# Antibody Fv mutants against a Lachnospiraceae ubiquitin-like domain-containing protein

Target sequence: MIVLTICTEYNNGKIDVSVKPEQRIRDVLDILNDNSALTLEVPPEGISVRSWRQKTYVNPYLTFKQAGIRHGDRLTVM

Starting Fv, with the heavy chain (HC) and light chain (LC) each numbered sequentially: VH: QITLKESGPTLVKPTQTLTLTCTFSGFSLSTPPIHASWIRQPPGKALEWLASIYYRNLKSYNPSLKSRLTVTKDTSKNQVVLTMTNMDPVDTATYYCARIYNGAFDYWGQGTLVTVSS VL: DIQMTQSPSSLSTSVGDRVTITCRASQDISDGVAWYQQKPGKAPKLLIYDADSLQSGVASRFSGSGSGTDFTFTISSLQPEDVATYFCQQHYNPPRTFGQGTKLEIK

Here is the predicted structure of the unmutated complex.
């Protein structure tokens, strides 16, 4: 399990979440949106996810491990 | 090469509605992760962020001005439009559009001075 | 709202000198700071993003550092073309906010 902070810039949303490294980033975002823990206002395609530690965008269709996401990282969704 | 250009009226009377258009060239607004913002700068003063519009057509507004602002996007024209209602002389400023990339404003238009006076 | 307090408000120094400008955030903003150069009558130009990352095409004499609440922008050797106003800007939480600027002049 790794703990992340996930932010949404457009509505100033923020949540700390515990995830498994094997989960896809997109699947976790969909779960958070479905539970109303974070408002994403999908359509599914075109989500931008930025890693603060890596200072770049990450592919949301990768797992957290594949994207190199670590415990304590912050992600901004736009 | 990416360029942004603001267009609209340069003189507006108090209480009128301002409409400004930002036209992007050299890049498409339909390309993620491209997002845009409007920022203004009163003469001799600090920059003030007004609004952002994101690739997914989500919007964010400066809370102090939210009731007066609307931002929209027309991807077919590669344009972002700002509407600001009930203009006042204190709203006199240079208005910029800018691209958000990787958290910062990496490209700016040249700006347009909007003067609000009787 | 996150306030960005920039200092000094103005600075006059000589070509070749090291220039240091600081910004303080009213709360912890991690590395969520950008630095811009603005020449009179022109739009701002991005120099540094995420506190310490140099924007593509920007001269290496410009640098940034800091995390949390205290941030520093440095010009290692001032050039005549660096005369401008410099702004910090936070993008950690909306609304995005700017420092008041530092006007840099040559003696």
């Amino acid at each position: 399990m790794i703990v992340l902070t996930i932010c949404t810039e457009y509505n100033n949303g923020k949540i700390d979440v515990s995830v498994k490294p094997e989960q896809r980033i997109r699947d976790v975002l969909d779960i958070l949106n479905d539970n109303s823990a974070l408002t994403l206002e999908v359509p599914p395609e075109g989500i931008s996810v930025r890693s603060w530690r890596q200072k770049t965008y990450v592919n949301p269709y990768l797992t957290f491990k594949q994207a190199g996401i670590r415990h304590g990282d912050r992600l901004t969704v736009m | 090469q990416i360029t942004l250009k603001e267009s609209g009226p340069t003189l507006v009377k108090p209480t009128q509605t301002l409409t400004l258009t930002c036209t992007f060239s050299g890049f498409s607004l339909s390309t993620p992760p491209i997002h845009a913002s409007w920022i203004r700068q009163p003469p001799g003063k600090a920059l003030e962020w007004l609004a952002s519009i994101y690739y997914r057509n989500l919007k964010s507004y400066n809370p102090s001005l939210k009731s007066r602002l609307t931002v929209t996007k027309d991807t077919s024209k590669n344009q972002v439009v700002l509407t600001m209602t009930n203009m006042d002389p204190v709203d006199t400023a240079t208005y910029y559009c800018a691209r958000i990339y990787n958290g910062a404003f990496d490209y700016w238009g040249q700006g347009t001075l909007v003067t609000v006076s009787s | 709202d996150i306030q960005m307090t920039q200092s000094p408000s103005s600075l006059s120094t000589s070509v070749g000198d090291r220039v240091t400008i600081t910004c303080r955030a009213s709360q912890d903003i991690s590395d969520g700071v950008a630095w811009y150069q603005q020449k009179p009558g022109k739009a701002p130009k991005l120099l540094i993003y995420d506190a310490d990352s140099l924007q593509s095409g920007v001269a290496s004499r410009f640098s940034g550092s800091g995390s949390g609440t205290d941030f520093t922008f440095t010009i290692s050797s001032l050039q005549p073309e660096d005369v401008a106003t410099y702004f910090c800007q936070q993008h950690y939480n909306p609304p995005r906010t700017f420092g008041q600027g530092t006007k840099l002049e040559i003696k």

All structures and binding effects described here were predicted by computation, and none was measured experimentally.

## 1. HC L58Q + LC N93I

HC L58Q + LC N93I was predicted to be advantageous, and this mutant became the parent sequence. In CDR-H2, Q58 lay against target Y10 and E41, as leucine had. In CDR-L3, N93 had grazed target N12, whereas I93 made no lasting contact. HC R56 gained contact with target V42, and LC P94 lost contact with target E9. A polar amide may suit the acidic surroundings of HC 58, but neither edit was tested alone.

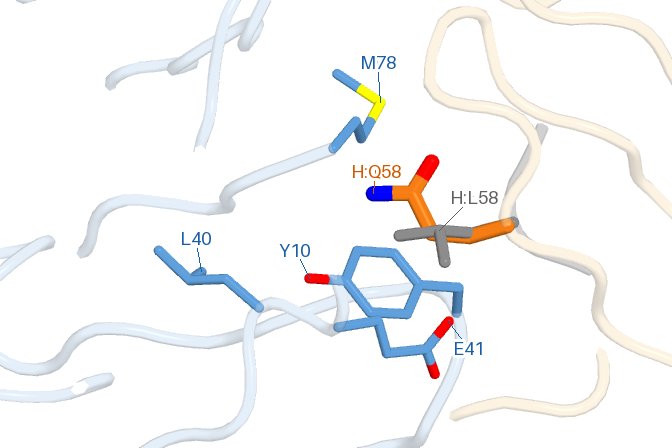
HC L58Q, with the old side chain in gray, the new one in orange, and target Y10, L40, E41 and M78 in blue. Here and below, any dashes link polar atoms that lie close in one sampled model; the text goes by what most predictions agree on, which may be fewer bonds.

## 2. HC P33G

The prediction for HC P33G was strongly advantageous, and the edit was carried forward. This CDR-H1 proline had only brushed target S48 in the parent sequence. Glycine formed backbone hydrogen bonds to the target strand residues S48 and Y57, and HC N102 gained contact with target T56. Removing the proline ring frees a backbone NH and clears space, which probably let the loop settle against the strands.

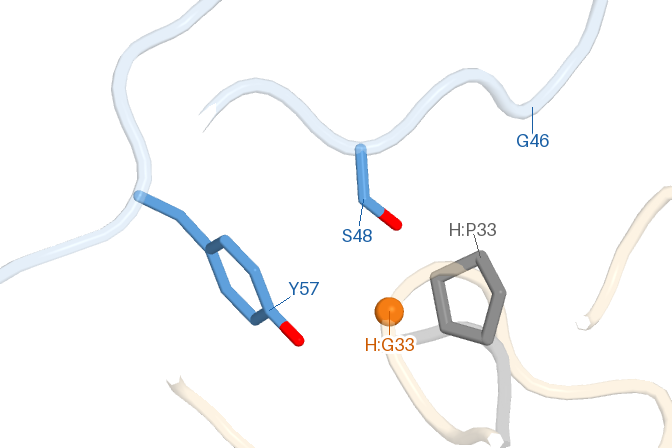
HC P33G beside target G46, S48 and Y57.

## 3. HC G33F + HC K59G

Together, HC G33F + HC K59G were predicted to be severely damaging and were not kept. G33 had hydrogen-bonded through its backbone to target S48 and Y57, while K59 in CDR-H2 had only marginal contact with target Y10. The mutant could not be placed reliably on the target. A phenyl ring may have obstructed the close approach of CDR-H1, although a more flexible CDR-H2 could also have contributed.

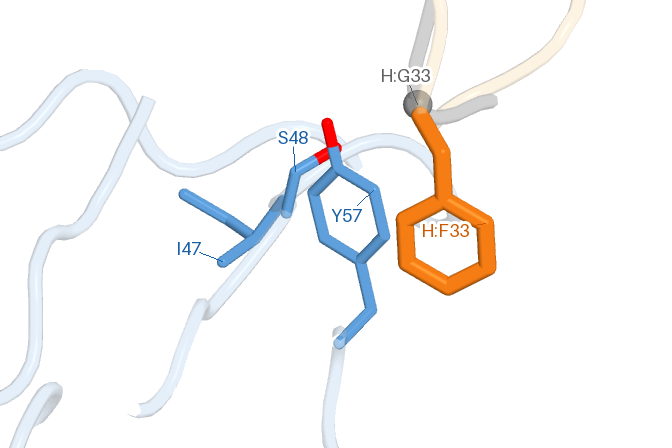
HC G33F with target I47, S48 and Y57.

## 4. HC N102Q

HC N102Q was predicted to be highly damaging, so the parent sequence stood. In CDR-H3, N102 had made backbone hydrogen bonds to target R50 and Y57. It had also bonded to R50 and the backbone of K55 and Y57 through its side chain, while resting against target T56. The mutant gave no trustworthy binding geometry. Glutamine carries the same amide one methylene farther out, which suggests that this network depended on precise reach.

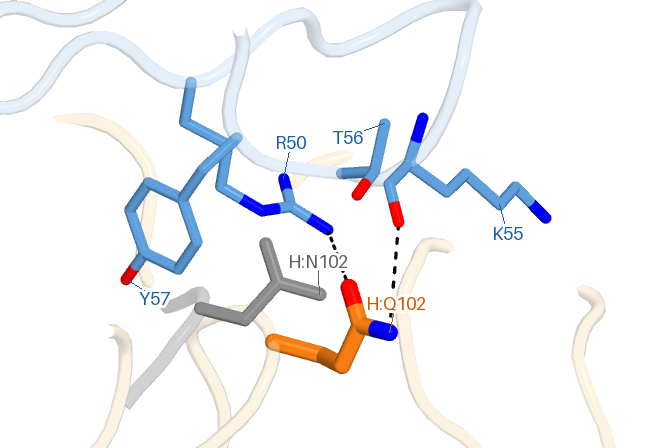
HC N102Q among target R50, K55, T56 and Y57.

## 5. LC G32R + LC Y92H

Modelling rated LC G32R + LC Y92H as severely damaging, and both edits were dropped. G32 in CDR-L1 had sat at the edge of target W52. Y92 in CDR-L3 had pressed against target W52 and R74 and hydrogen-bonded to the latter. The new contacts were too uncertain to interpret. Arginine may have crowded the tryptophan, or histidine may have lacked the reach and surface of tyrosine.

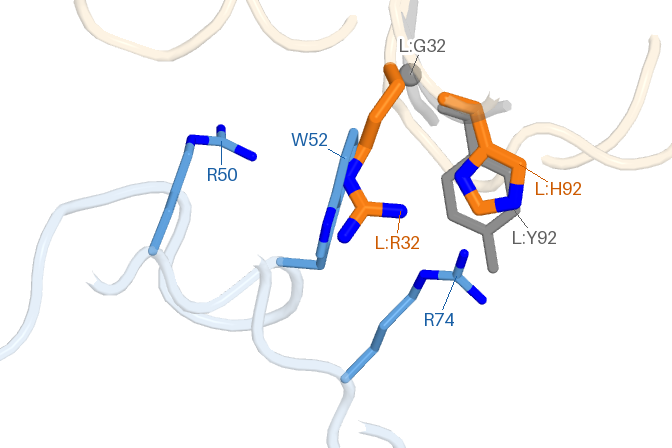
LC G32R + LC Y92H overlaid on the parent pose, with target R50, W52 and R74.

## 6. HC N102Q + LC D31Y

HC N102Q + LC D31Y was predicted to be very damaging and was discarded. Besides altering the CDR-H3 asparagine, it removed a CDR-L1 carboxylate that had formed a salt bridge with target K55. No dependable complex emerged. Because HC N102Q alone had caused a large predicted loss, the effect of LC D31Y remained unknown.

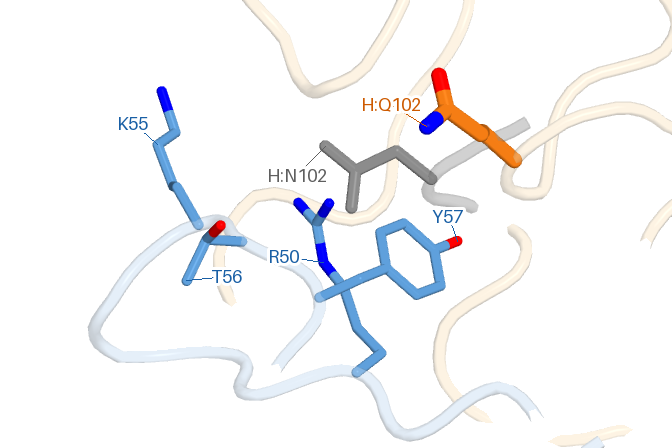
HC N102Q in the double mutant, near target R50, K55, T56 and Y57.

## 7. HC G33F

On its own, HC G33F was predicted to be severely damaging, and glycine stayed. Phenylalanine leaned on target I47 and S48, but the backbone hydrogen bonds to target S48 and Y57 disappeared, as did the contact between HC N102 and target T56. This edit could therefore account for mutant 3 without HC K59G. With both proline and phenylalanine far behind glycine, the position appeared to need close backbone approach more than side-chain packing.

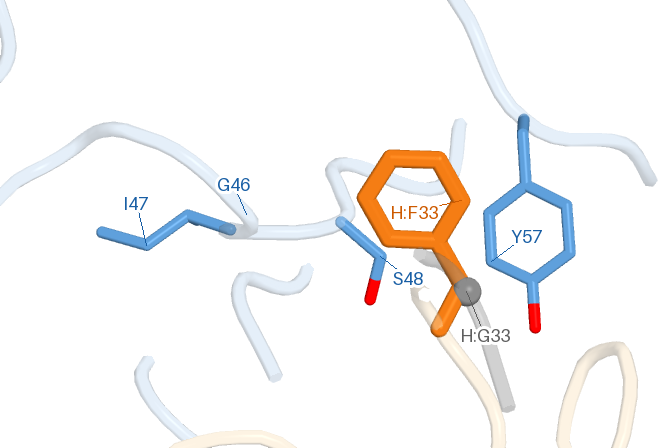
HC G33F next to target G46, I47, S48 and Y57.

## 8. LC D50K

The charge reversal LC D50K was highly damaging in the predictions and was rejected. In CDR-L2, D50 had formed a salt bridge with target R50, along with a backbone hydrogen bond and packing to target K55. The mutant adopted a different pose, in which its lysine paired with target D30 and D34. Repulsion from the basic patch probably displaced the Fv, and the new salt bridges did not make up for it.

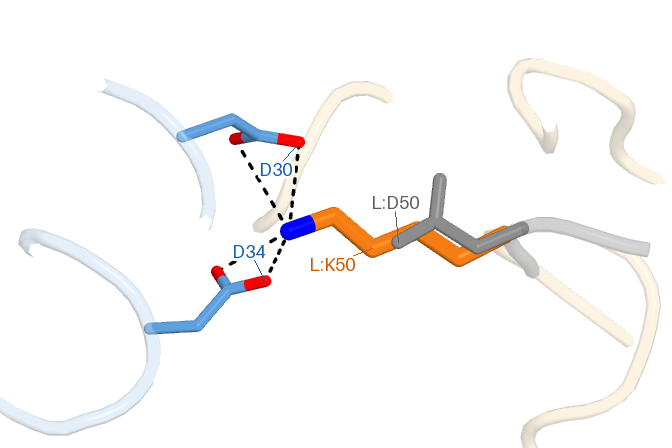
LC D50K with target D30 and D34, the parent Fv overlaid on the new pose.

## 9. LC S53T

LC S53T was predicted to be damaging, leaving the parent sequence unchanged. The CDR-L2 serine had made only faint contact with target K55 in the parent, whereas threonine hydrogen-bonded to it. HC N102 gained packing with target R50, but LC D50 lost its backbone hydrogen bond to target K55. The branched side chain may have nudged the loop, though these exchanges did not clearly explain the result.

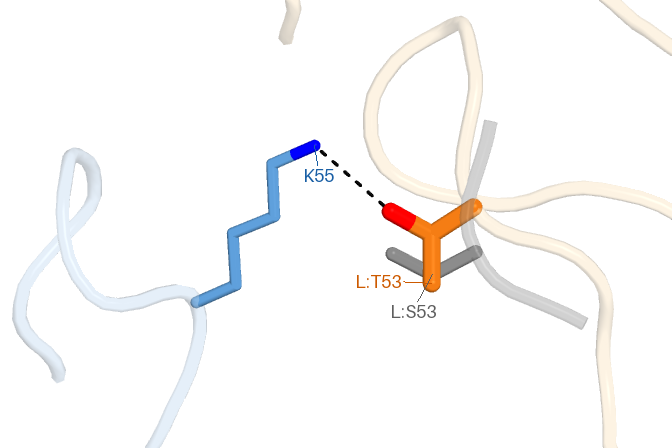
LC S53T beside target K55.

## 10. HC S60W + HC N102G

A severely damaging effect was predicted for HC S60W + HC N102G, and neither edit was retained. S60 had rested against target Y10, and N102 had engaged target R50 and the strand from K55 to Y57. The mutant's placement was unresolved. Glycine cannot supply asparagine's side-chain hydrogen bonds, and tryptophan may have been too large beside target Y10, but the two effects could not be separated.

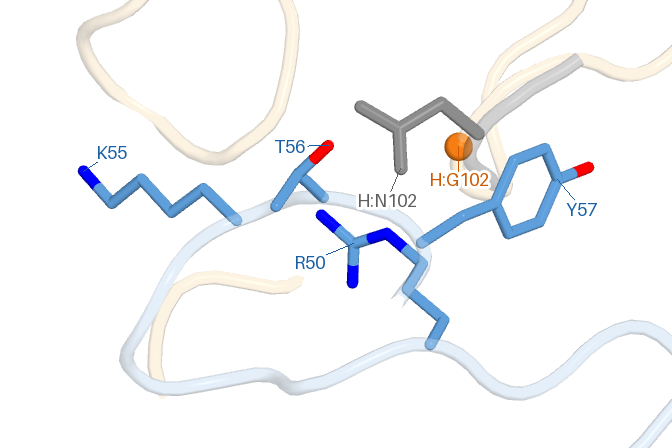
HC N102G overlaid on the parent pose, with target R50, K55, T56 and Y57.

## 11. HC Q58V

HC Q58V was predicted to be strongly damaging, so glutamine was kept. Both side chains touched target Y10, E41 and V42. Nearby, HC Y54 lost its hydrogen bond to target E9 and HC R56 lost contact with target V42. HC S60 gained a hydrogen bond to the backbone of target Y10, and LC P94 regained contact with target E9. As with the earlier leucine, a nonpolar residue may have supported the surrounding CDR-H2 contacts less well than glutamine.

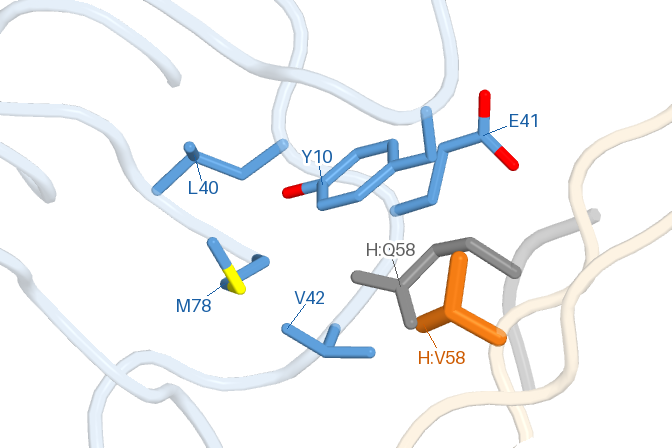
HC Q58V with target Y10, L40, E41, V42 and M78.

## 12. LC G32W

Predictions marked LC G32W as highly damaging, and it was set aside. Glycine had only skimmed target W52, and the mutant had no well-defined binding pose. Together with the arginine in mutant 5, this suggested that there was little room for bulk here, however little contact glycine made itself.

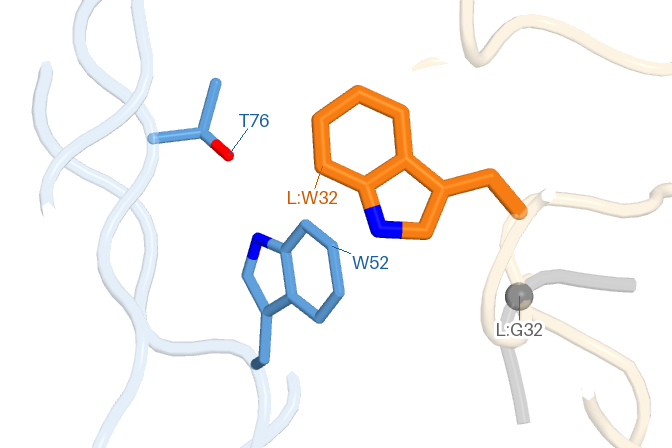
LC G32W near target W52 and T76.

## 13. LC H91Y

LC H91Y was predicted to be advantageous and entered the parent sequence. Histidine and tyrosine at this CDR-L3 position both lay against target W52, and the larger ring may have covered the indole better. HC N102 gained packing with target R50, while LC D50 lost its backbone hydrogen bond to target K55. The same two changes had accompanied the damaging LC S53T, so they were unlikely to explain either outcome alone.

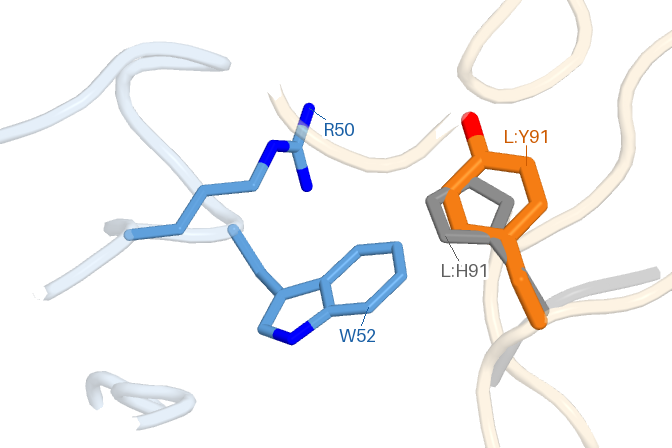
LC H91Y beside target R50 and W52.

## 14. HC Y55F

HC Y55F was predicted to be tolerated, with essentially no change, and the parent sequence kept tyrosine. Either CDR-H2 ring sat against target G46, and in the mutant HC R56 also reached target P44. The hydroxyl thus seemed dispensable, consistent with a contact made by the ring over a glycine backbone.

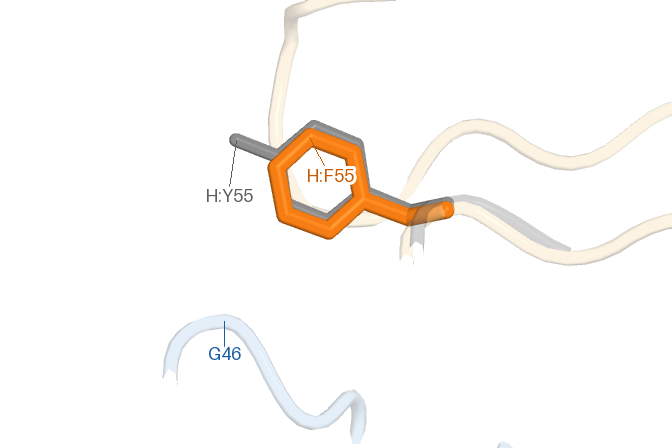
HC Y55F next to target G46.

## 15. HC R56T + HC N102E

HC R56T + HC N102E was computed to be damaging and was not adopted. R56 had lain along target V42, G46 and I47 and hydrogen-bonded to the backbone of target P43 and E45, whereas threonine touched only P43. E102 kept just a backbone hydrogen bond and packing with target Y57.

The pose shifted, costing HC G33 and HC Y101 their interactions with target Y57, and HC H35 its hydrogen bond to target S48. In exchange, HC Y55 met target P43, and HC S60 and LC S30 bonded to the target backbone at E9 and W52, respectively. Both edits removed hydrogen-bond donors that had reached target backbone, so either may have contributed.

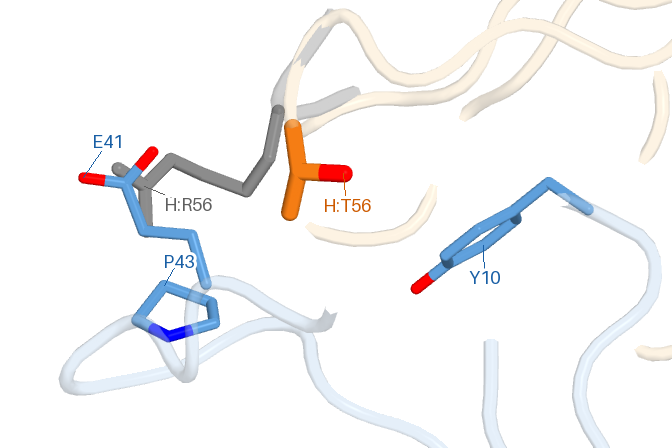
HC R56T with target Y10, E41 and P43, the parent Fv overlaid on the new pose.

## Best design and what the predictions favored

The best design was mutant 13, which carried HC P33G + HC L58Q + LC H91Y + LC N93I. It was predicted to be far better than the starting Fv, and its interface was modelled with confidence.

Final sequence: VH: QITLKESGPTLVKPTQTLTLTCTFSGFSLSTPGIHASWIRQPPGKALEWLASIYYRNQKSYNPSLKSRLTVTKDTSKNQVVLTMTNMDPVDTATYYCARIYNGAFDYWGQGTLVTVSS VL: DIQMTQSPSSLSTSVGDRVTITCRASQDISDGVAWYQQKPGKAPKLLIYDADSLQSGVASRFSGSGSGTDFTFTISSLQPEDVATYFCQQYYIPPRTFGQGTKLEIK

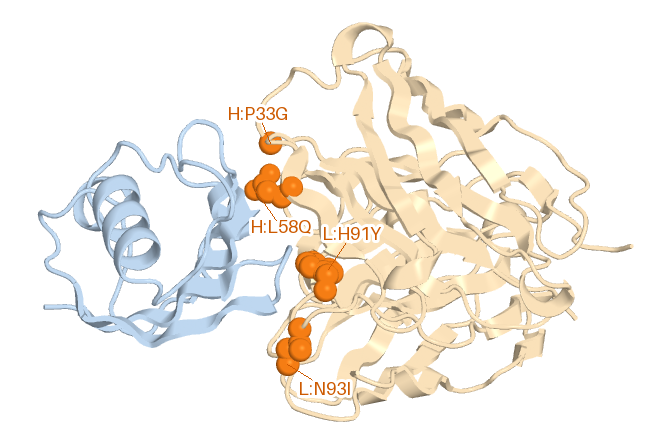
The final complex, with the target in pale blue, the Fv in pale orange and side chains that differ from the start as orange spheres.

Along the target strands bearing S48, R50 and Y57, the predictions favored close, precisely spaced hydrogen bonding, with glycine at HC 33 and asparagine at HC 102. Against the target loops around Y10 and E41 to I47, they favored glutamine over valine at HC 58 and accepted either tyrosine or phenylalanine at HC 55. A long donor such as HC R56 appeared useful there, though it was never edited alone.

On the light chain, the predictions favored aspartate at LC 50, facing target R50 and K55, and serine over threonine at LC 53. Target W52 was best accommodated by tyrosines at LC 91 and probably LC 92, with glycine leaving room at LC 32. The changes to avoid were bulk at HC 33 or LC 32, a positive charge at LC 50 and even a conservative lengthening of HC N102.